Student: The surface in question is a largely acidic patch of loops and helices, dotted with hydrophobic side chains, on an acyl carrier protein from Pseudomonadota.

The target is: MSDTPIRDTVLRALGEAVPDADVGHLDPDRRLRDQLDYFDSIDFLNFVEGLHKAFNLDIPERDYPQLATLAGCIDYLQTRLAAR

The starting binder, a nanobody, is: QVQLVESGGGLVQAGGSLRLSCAASGFTSGRTVMHWYRQAPGKEREWVAAISLDRPRTHYADSVKGRFTISRDNAKNTVYLQMNSLKPEDTAVYYCNVEERLAEGDYEHYWGQGTQVTVSS

The predicted pose of the binder on its target:
């Protein structure tokens, strides 16, 4: 099992934004919205807020499309964190 | 069928206020999020604010935070956008949008026809 700190932190933020979500069985290449029972725009915004707090990182709205999948979230955060 | 009717737009001087309304009907069951978007001529449509109808959870775009307040009256199935301290860059057609879950992983957005807000300097 992968124990990457970024992945684990993303999953925790997702579980906090959607408390009933099964974050242990996500396909990293499928859209989060397609594989969660319910994931509306408010849930997404709460998720982004959780990422902002966990990584101390401002995530502009223009970047939101890069956060559609778990793999996308990890790649985006790896890139943003490496550049600071 | 979901129907949305916006009202409250108009011409106002910079620094002024307007209150937009979006009366909504025809929802199916389930959780619903209502949004305001805006589109200025020659620009892409920009998200402004959102409110969950099942609980008072709200979010705002950074450009309007502290100046705009989204609220709702569930008895009237109506969402409001109170716009204070208006600036010329707030000039746009404002659209009401309903985000509704139809099925597992399948979300639909319904749009109103828009209401014009014009802020003169």

Tutor: Every structure and change in binding here is computed, not measured. Numbering runs sequentially along each chain, without an antibody scheme.

Student: The first round puts proline in place of the binder's Ala50, in CDR2, and tryptophan in place of Tyr107, in CDR3. The starting design has no reliable pose, so their contacts are unknown. Is affinity expected to increase?

Tutor: No, little change is expected. The pose remains too uncertain to interpret, and neither swap is kept.

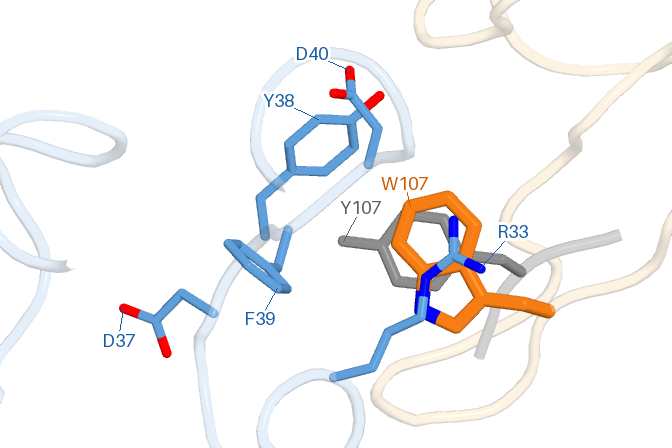
Tryptophan (orange) in place of Tyr107 (gray), with target Arg33 and Asp37 through Asp40 (blue). In every panel, a dashed line is a polar contact in that particular model; only those that persist from model to model count as bonds in the text.

Student: With tyrosine in place of Ala50 and isoleucine in place of Tyr107, is it a stronger binder?

Tutor: No, it is predicted to be weaker. There are no trustworthy contacts to explain why, and the starting design stays.

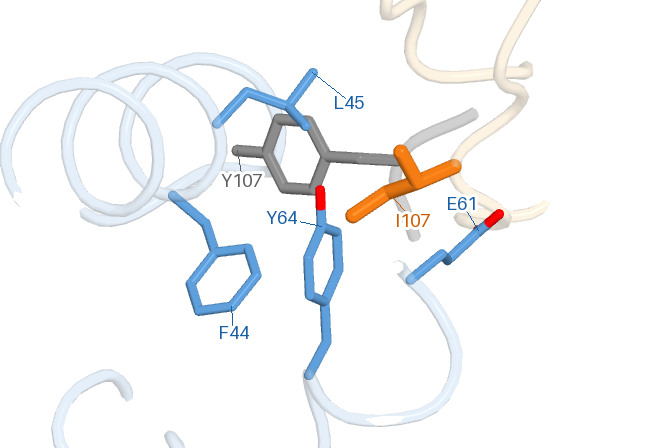
Isoleucine in place of Tyr107, the old binder overlaid on the new pose, with target Phe44, Leu45, Glu61 and Tyr64.

Student: With serine in place of Gly30 in CDR1, whose contacts are also unknown, is it going to bind worse?

Tutor: No, better, by the prediction, and this becomes the best design so far. A pose emerges, though Ser30 makes no lasting contact with the target. Serine is less flexible than glycine, so it may steady the loop.

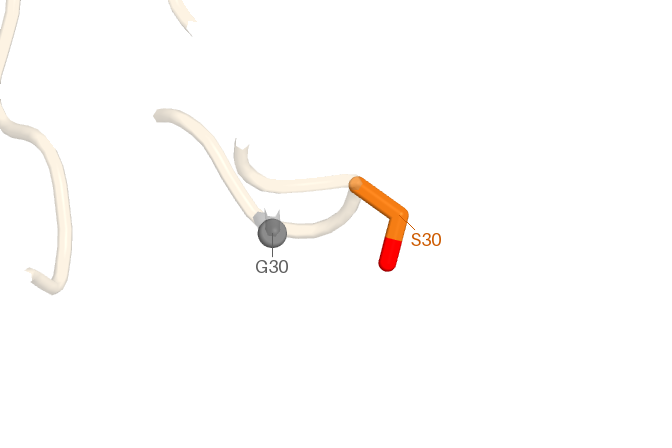
Serine in place of Gly30, with no target residue near enough to draw.

Student: Binder Arg57, in CDR2, lies against target Ile42 and hydrogen-bonds to Asn46. Binder Glu104, in CDR3, rests on target Leu36 and Asp37. How would glutamine in place of Arg57 and alanine in place of Glu104 change engagement?

Tutor: They greatly strengthen predicted engagement, and both are kept. Gln57 makes the same contacts as the arginine, Ala104 rests on target Asp37, and binder Tyr107 now meets target Phe39. Removing the negative charge beside Asp37 plausibly relieves repulsion, though neither swap is tested alone.

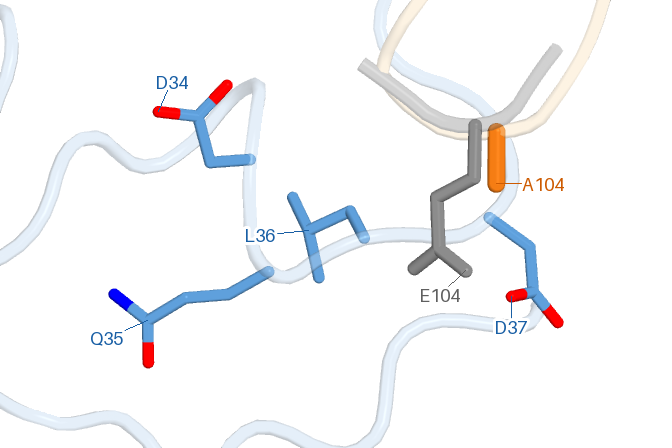
Alanine in place of Glu104, with target Asp34, Gln35, Leu36 and Asp37.

Student: In CDR3 come threonine in place of Arg101, tyrosine in place of Leu102 and tyrosine in place of His109. Arg101 hydrogen-bonds to the backbone of target Asp37 and leans on Tyr38; the others have no stable contact. Does this bind more tightly or more loosely than the best design so far?

Tutor: More tightly, as modelled, and all three carry forward. Thr101 and Tyr109 hydrogen-bond to target Arg33, Thr101 lies along target Tyr38, Phe39 and Asp40, and Tyr102 pairs backbone to backbone with Tyr38. The binder's Arg31 gains a hydrogen bond to that same backbone and a salt bridge to Asp40. Some earlier CDR3 contacts with this target loop go, and binder Asp54 nears the like-charged Asp40. The new polar network probably outweighs those costs, but no single swap can be credited.

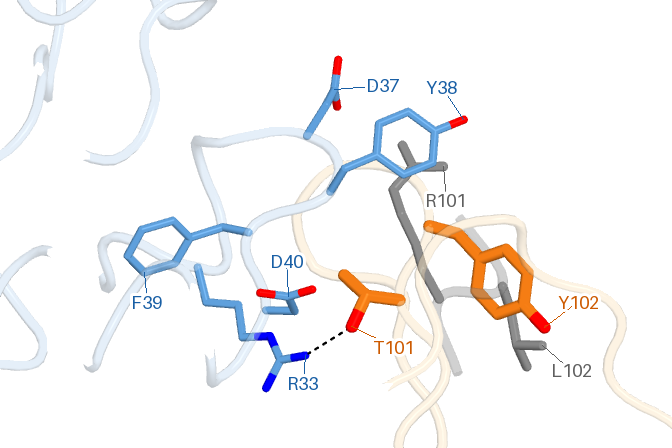
Threonine in place of Arg101 and tyrosine in place of Leu102, with target Arg33 and Asp37 through Asp40.

Student: Binder Val33, in CDR1, sits against target Asp40 and Ile42, and Tyr102 has that backbone pairing. Are alanine in place of Val33 and lysine in place of Tyr102 bad news?

Tutor: Yes, predicted binding suffers, so both are dropped. Ala33 reaches only Ile42, Lys102 loses the pairing, and the hydrogen bonds from binder Arg31 to target Tyr38 and binder Thr101 to target Arg33 go. New contacts with target Ser41 and Asn46 apparently cannot make up for a looser hold on the loop.

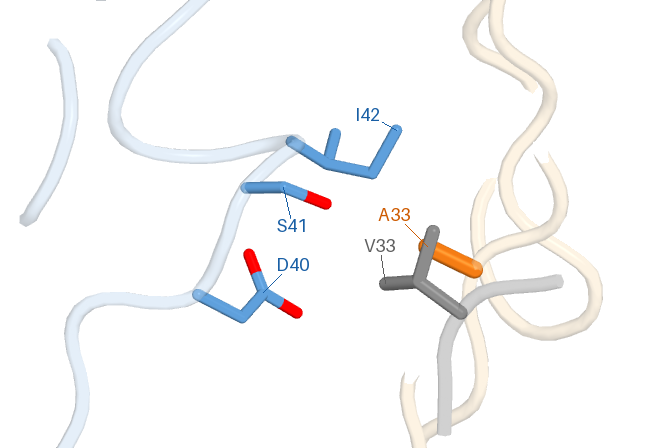
Alanine in place of Val33, with target Asp40, Ser41 and Ile42.

Student: Next are glycine in place of Glu99, serine in place of Thr101 and arginine in place of Ala103, all in CDR3. Glu99 forms a salt bridge with target Arg33 and hydrogen-bonds to Ser41, Thr101 links Arg33 with the target loop, and Ala103 grazes target Asp37 and Tyr38. Is affinity expected to increase?

Tutor: No, a large decrease is expected, and none is kept. The binder can no longer be placed reliably. Losing the glutamate's polar anchoring is a plausible cause, but the other swaps may contribute.

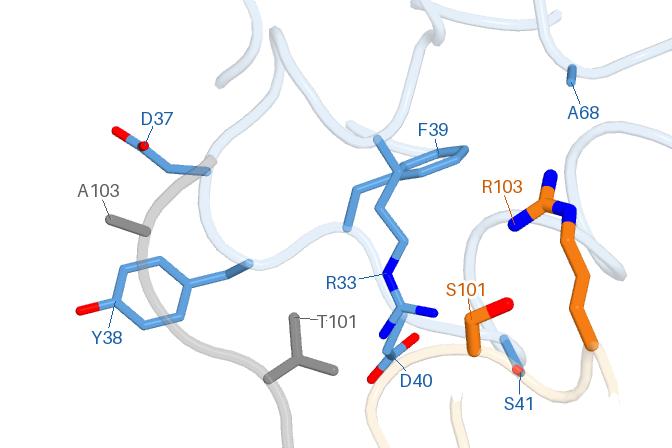
Serine in place of Thr101 and arginine in place of Ala103, overlaid on the earlier pose, with target Arg33, Asp37 through Ser41, and Ala68.

Student: Is it a stronger binder with just serine in place of Ala103, at that glancing contact?

Tutor: No, it is predicted to bind about as well, and alanine stays. Ser103 still only brushes target Asp37 and Tyr38, so its hydroxyl seems to add little. Binder Tyr107 loses a hydrogen bond to the target's Arg31 without evident cost.

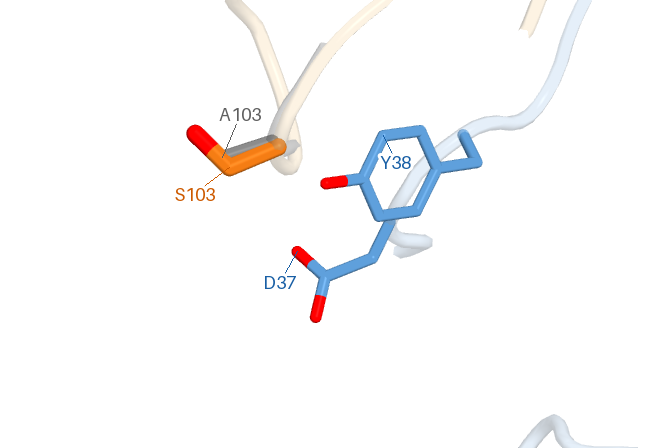
Serine in place of Ala103, with target Asp37 and Tyr38.

Student: Now take glycine in place of Ser52, phenylalanine in place of Tyr102 and aspartate in place of Tyr107. Ser52, in CDR2, touches target Ile42, Tyr102 pairs with target Tyr38, and Tyr107 hydrogen-bonds to target Arg31 while lying against Arg33. Is this going to bind worse?

Tutor: Yes, worse in the prediction, so it is set aside. Phe102 keeps the pairing, but Gly52 hardly reaches Ile42, Asp107 only skims Arg33, and binder Thr101 loses its bond to Arg33. Lost packing may be the cost, and an acid near the arginines does not appear to repay it.

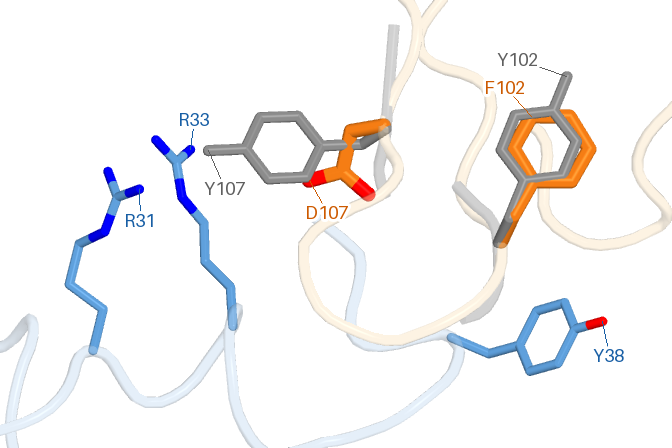
Aspartate in place of Tyr107 and phenylalanine in place of Tyr102, with target Arg31, Arg33 and Tyr38.

Student: How would threonine alone in place of Tyr107, beside those arginines, change engagement?

Tutor: It weakens modelled engagement, and tyrosine stays. Thr107 hydrogen-bonds to target Arg33, but binder Thr101 stops doing so, and the ring's packing and the bond to target Arg31 are gone. A short polar side chain seems a poor substitute for a ring lying against arginine.

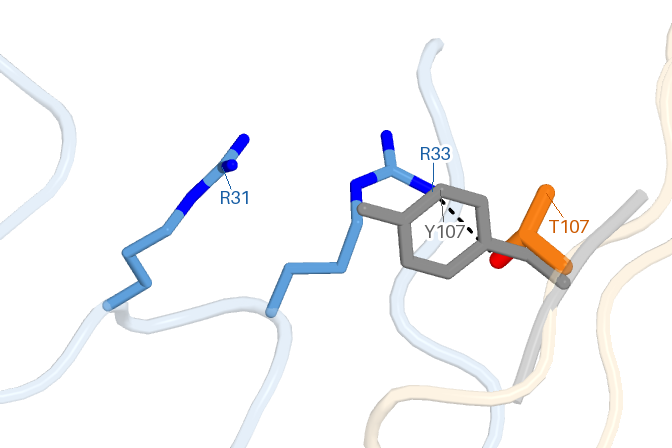
Threonine in place of Tyr107, with target Arg31 and Arg33.

Student: Binder Met34, in CDR1, has no regular contact with the target. Is isoleucine in its place bad news?

Tutor: No, the prediction is neutral. Ile34 also stays out of the interface, and the swap is not kept.

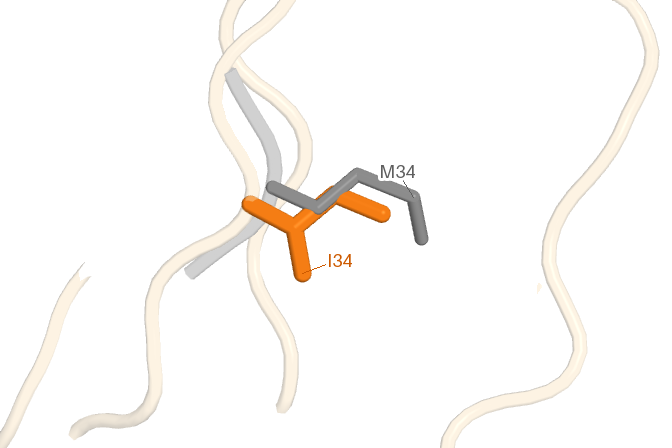
Isoleucine in place of Met34, with no target residue near enough to draw.

Student: Nearby Thr32 also lacks a steady partner on the target. Is valine in its place expected to increase affinity?

Tutor: No, no real change is expected, so threonine stays. Valine is similar in shape and finds no partner either, suggesting the hydroxyl matters little.

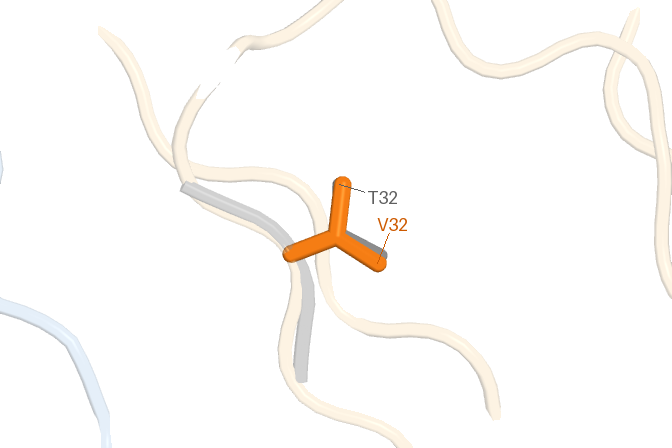
Valine in place of Thr32, with no target residue near enough to draw.

Student: Binder Ser52 touches target Ile42, while Ala104 now nestles against target Gln35 and Leu36, its backbone hydrogen-bonded to Asp37. Do phenylalanine in place of Ser52 and leucine in place of Ala104 make a stronger binder?

Tutor: No, a far weaker one is predicted, and both are discarded. No dependable pose remains. Either bulky side chain could crowd a close-fitting spot, but this round cannot say which.

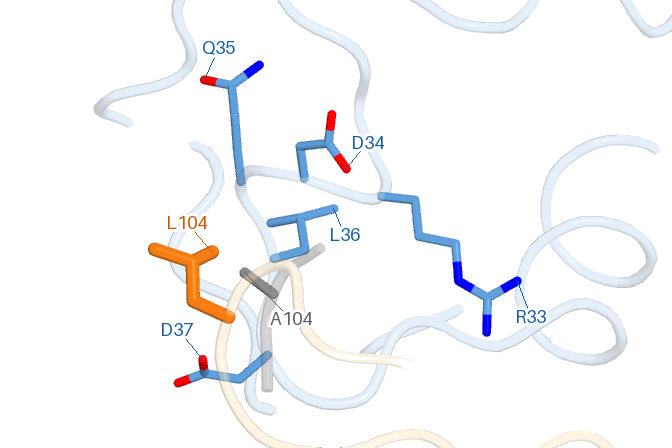
Leucine in place of Ala104, with target Arg33 through Asp37.

Student: With alanine in place of Tyr107, the partner of target Arg31 and Arg33, is it going to bind worse?

Tutor: Yes, computed binding is worse, and tyrosine remains. Ala107 holds no lasting contact, and binder Thr101 loses its bond to target Arg33 and its contact with Phe39. The tyrosine probably supports neighbouring contacts as well as making its own.

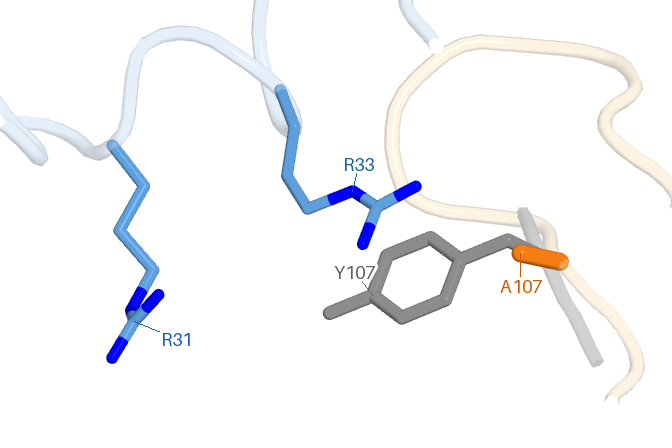
Alanine in place of Tyr107, with target Arg31 and Arg33.

Student: In CDR3, Ala103 skims target Asp37 and Tyr38, and Asp106 has no stable contact. How would serine in place of Ala103 and tyrosine in place of Asp106 change engagement?

Tutor: They leave predicted engagement about unchanged, and neither is kept. Binder His59 gains packing against target Asn46, but Ser103 remains marginal and Tyr106 finds no partner, so both positions seem peripheral.

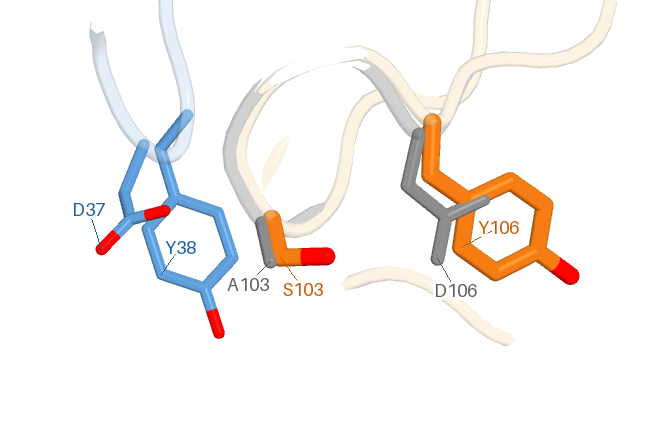
Serine in place of Ala103 and tyrosine in place of Asp106, with target Asp37 and Tyr38.

Student: Binder Tyr102 bonds to target Tyr38 through its backbone. With alanine in its place, is binding tighter or looser?

Tutor: Looser, as modelled, so the swap is dropped. Ala102 still offers Tyr38 a backbone hydrogen bond, but binder Thr101 loses its bond to target Arg33 and its packing against Phe39 and Asp40. The tyrosine side chain may help hold this stretch of CDR3 in shape.

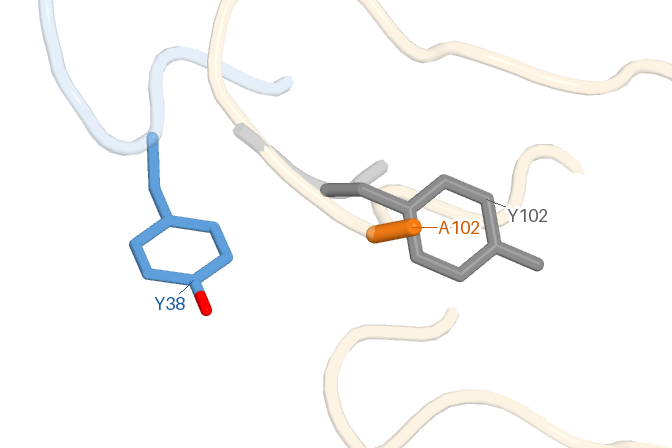
Alanine in place of Tyr102, with target Tyr38.

Student: Binder His35, in CDR1, just brushes target Ser41, and Tyr109 hydrogen-bonds to target Arg33. Are glycine in place of His35 and tryptophan in place of Tyr109 bad news?

Tutor: Yes, predicted binding suffers, and neither is kept. Gly35 has no steady contact, Trp109 only grazes Arg33 and Ser41, and binder Tyr107 loses its bond to target Arg31. The missing tyrosine hydroxyl or the gap left by histidine could be responsible.

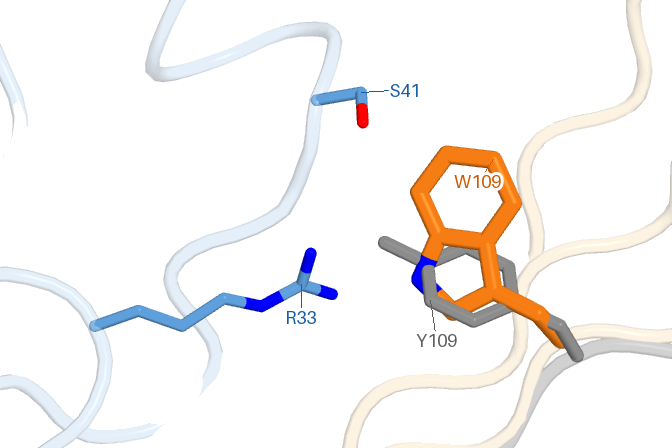
Tryptophan in place of Tyr109, with target Arg33 and Ser41.

Student: Which design is best overall?

Tutor: The one from the fifth round, carrying Ser30, Gln57, Thr101, Tyr102, Ala104 and Tyr109. It is predicted to bind far better than the start, with a confidently modelled interface.

Its sequence is: QVQLVESGGGLVQAGGSLRLSCAASGFTSSRTVMHWYRQAPGKEREWVAAISLDRPQTHYADSVKGRFTISRDNAKNTVYLQMNSLKPEDTAVYYCNVEETYAAGDYEYYWGQGTQVTVSS

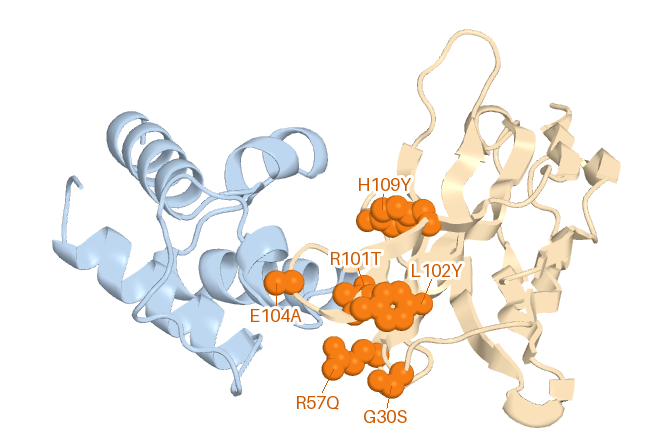
The final complex, with the target pale blue, the binder pale orange and the side chains that differ from the start as orange spheres.

Student: What does this target want from a binder?

Tutor: The predictions favor surrounding target Arg33 with CDR3 side chains: an acid at 99, hydroxyls from Thr101 and Tyr109, and the ring of Tyr107. Single swaps most directly support the tyrosines at 107 and 102, the latter pairing with the backbone of target Tyr38.

Target Asp40 and Asp43 are met by positive charges from binder Arg31 and Arg55. Target Ile42 is enclosed by binder Val33, Ser52 and Gln57, and target Leu45 is covered by binder Trp47 and His59, though several of these binder positions go untested.

The predictions also favor serine over glycine at binder position 30 and, judging from combined swaps, a small uncharged residue at 104. They argue against shrinking Tyr102 or Tyr107 and, less certainly, against an acid beside target Asp37, bulk at binder positions 52 and 104, or removing the side chain of Glu99.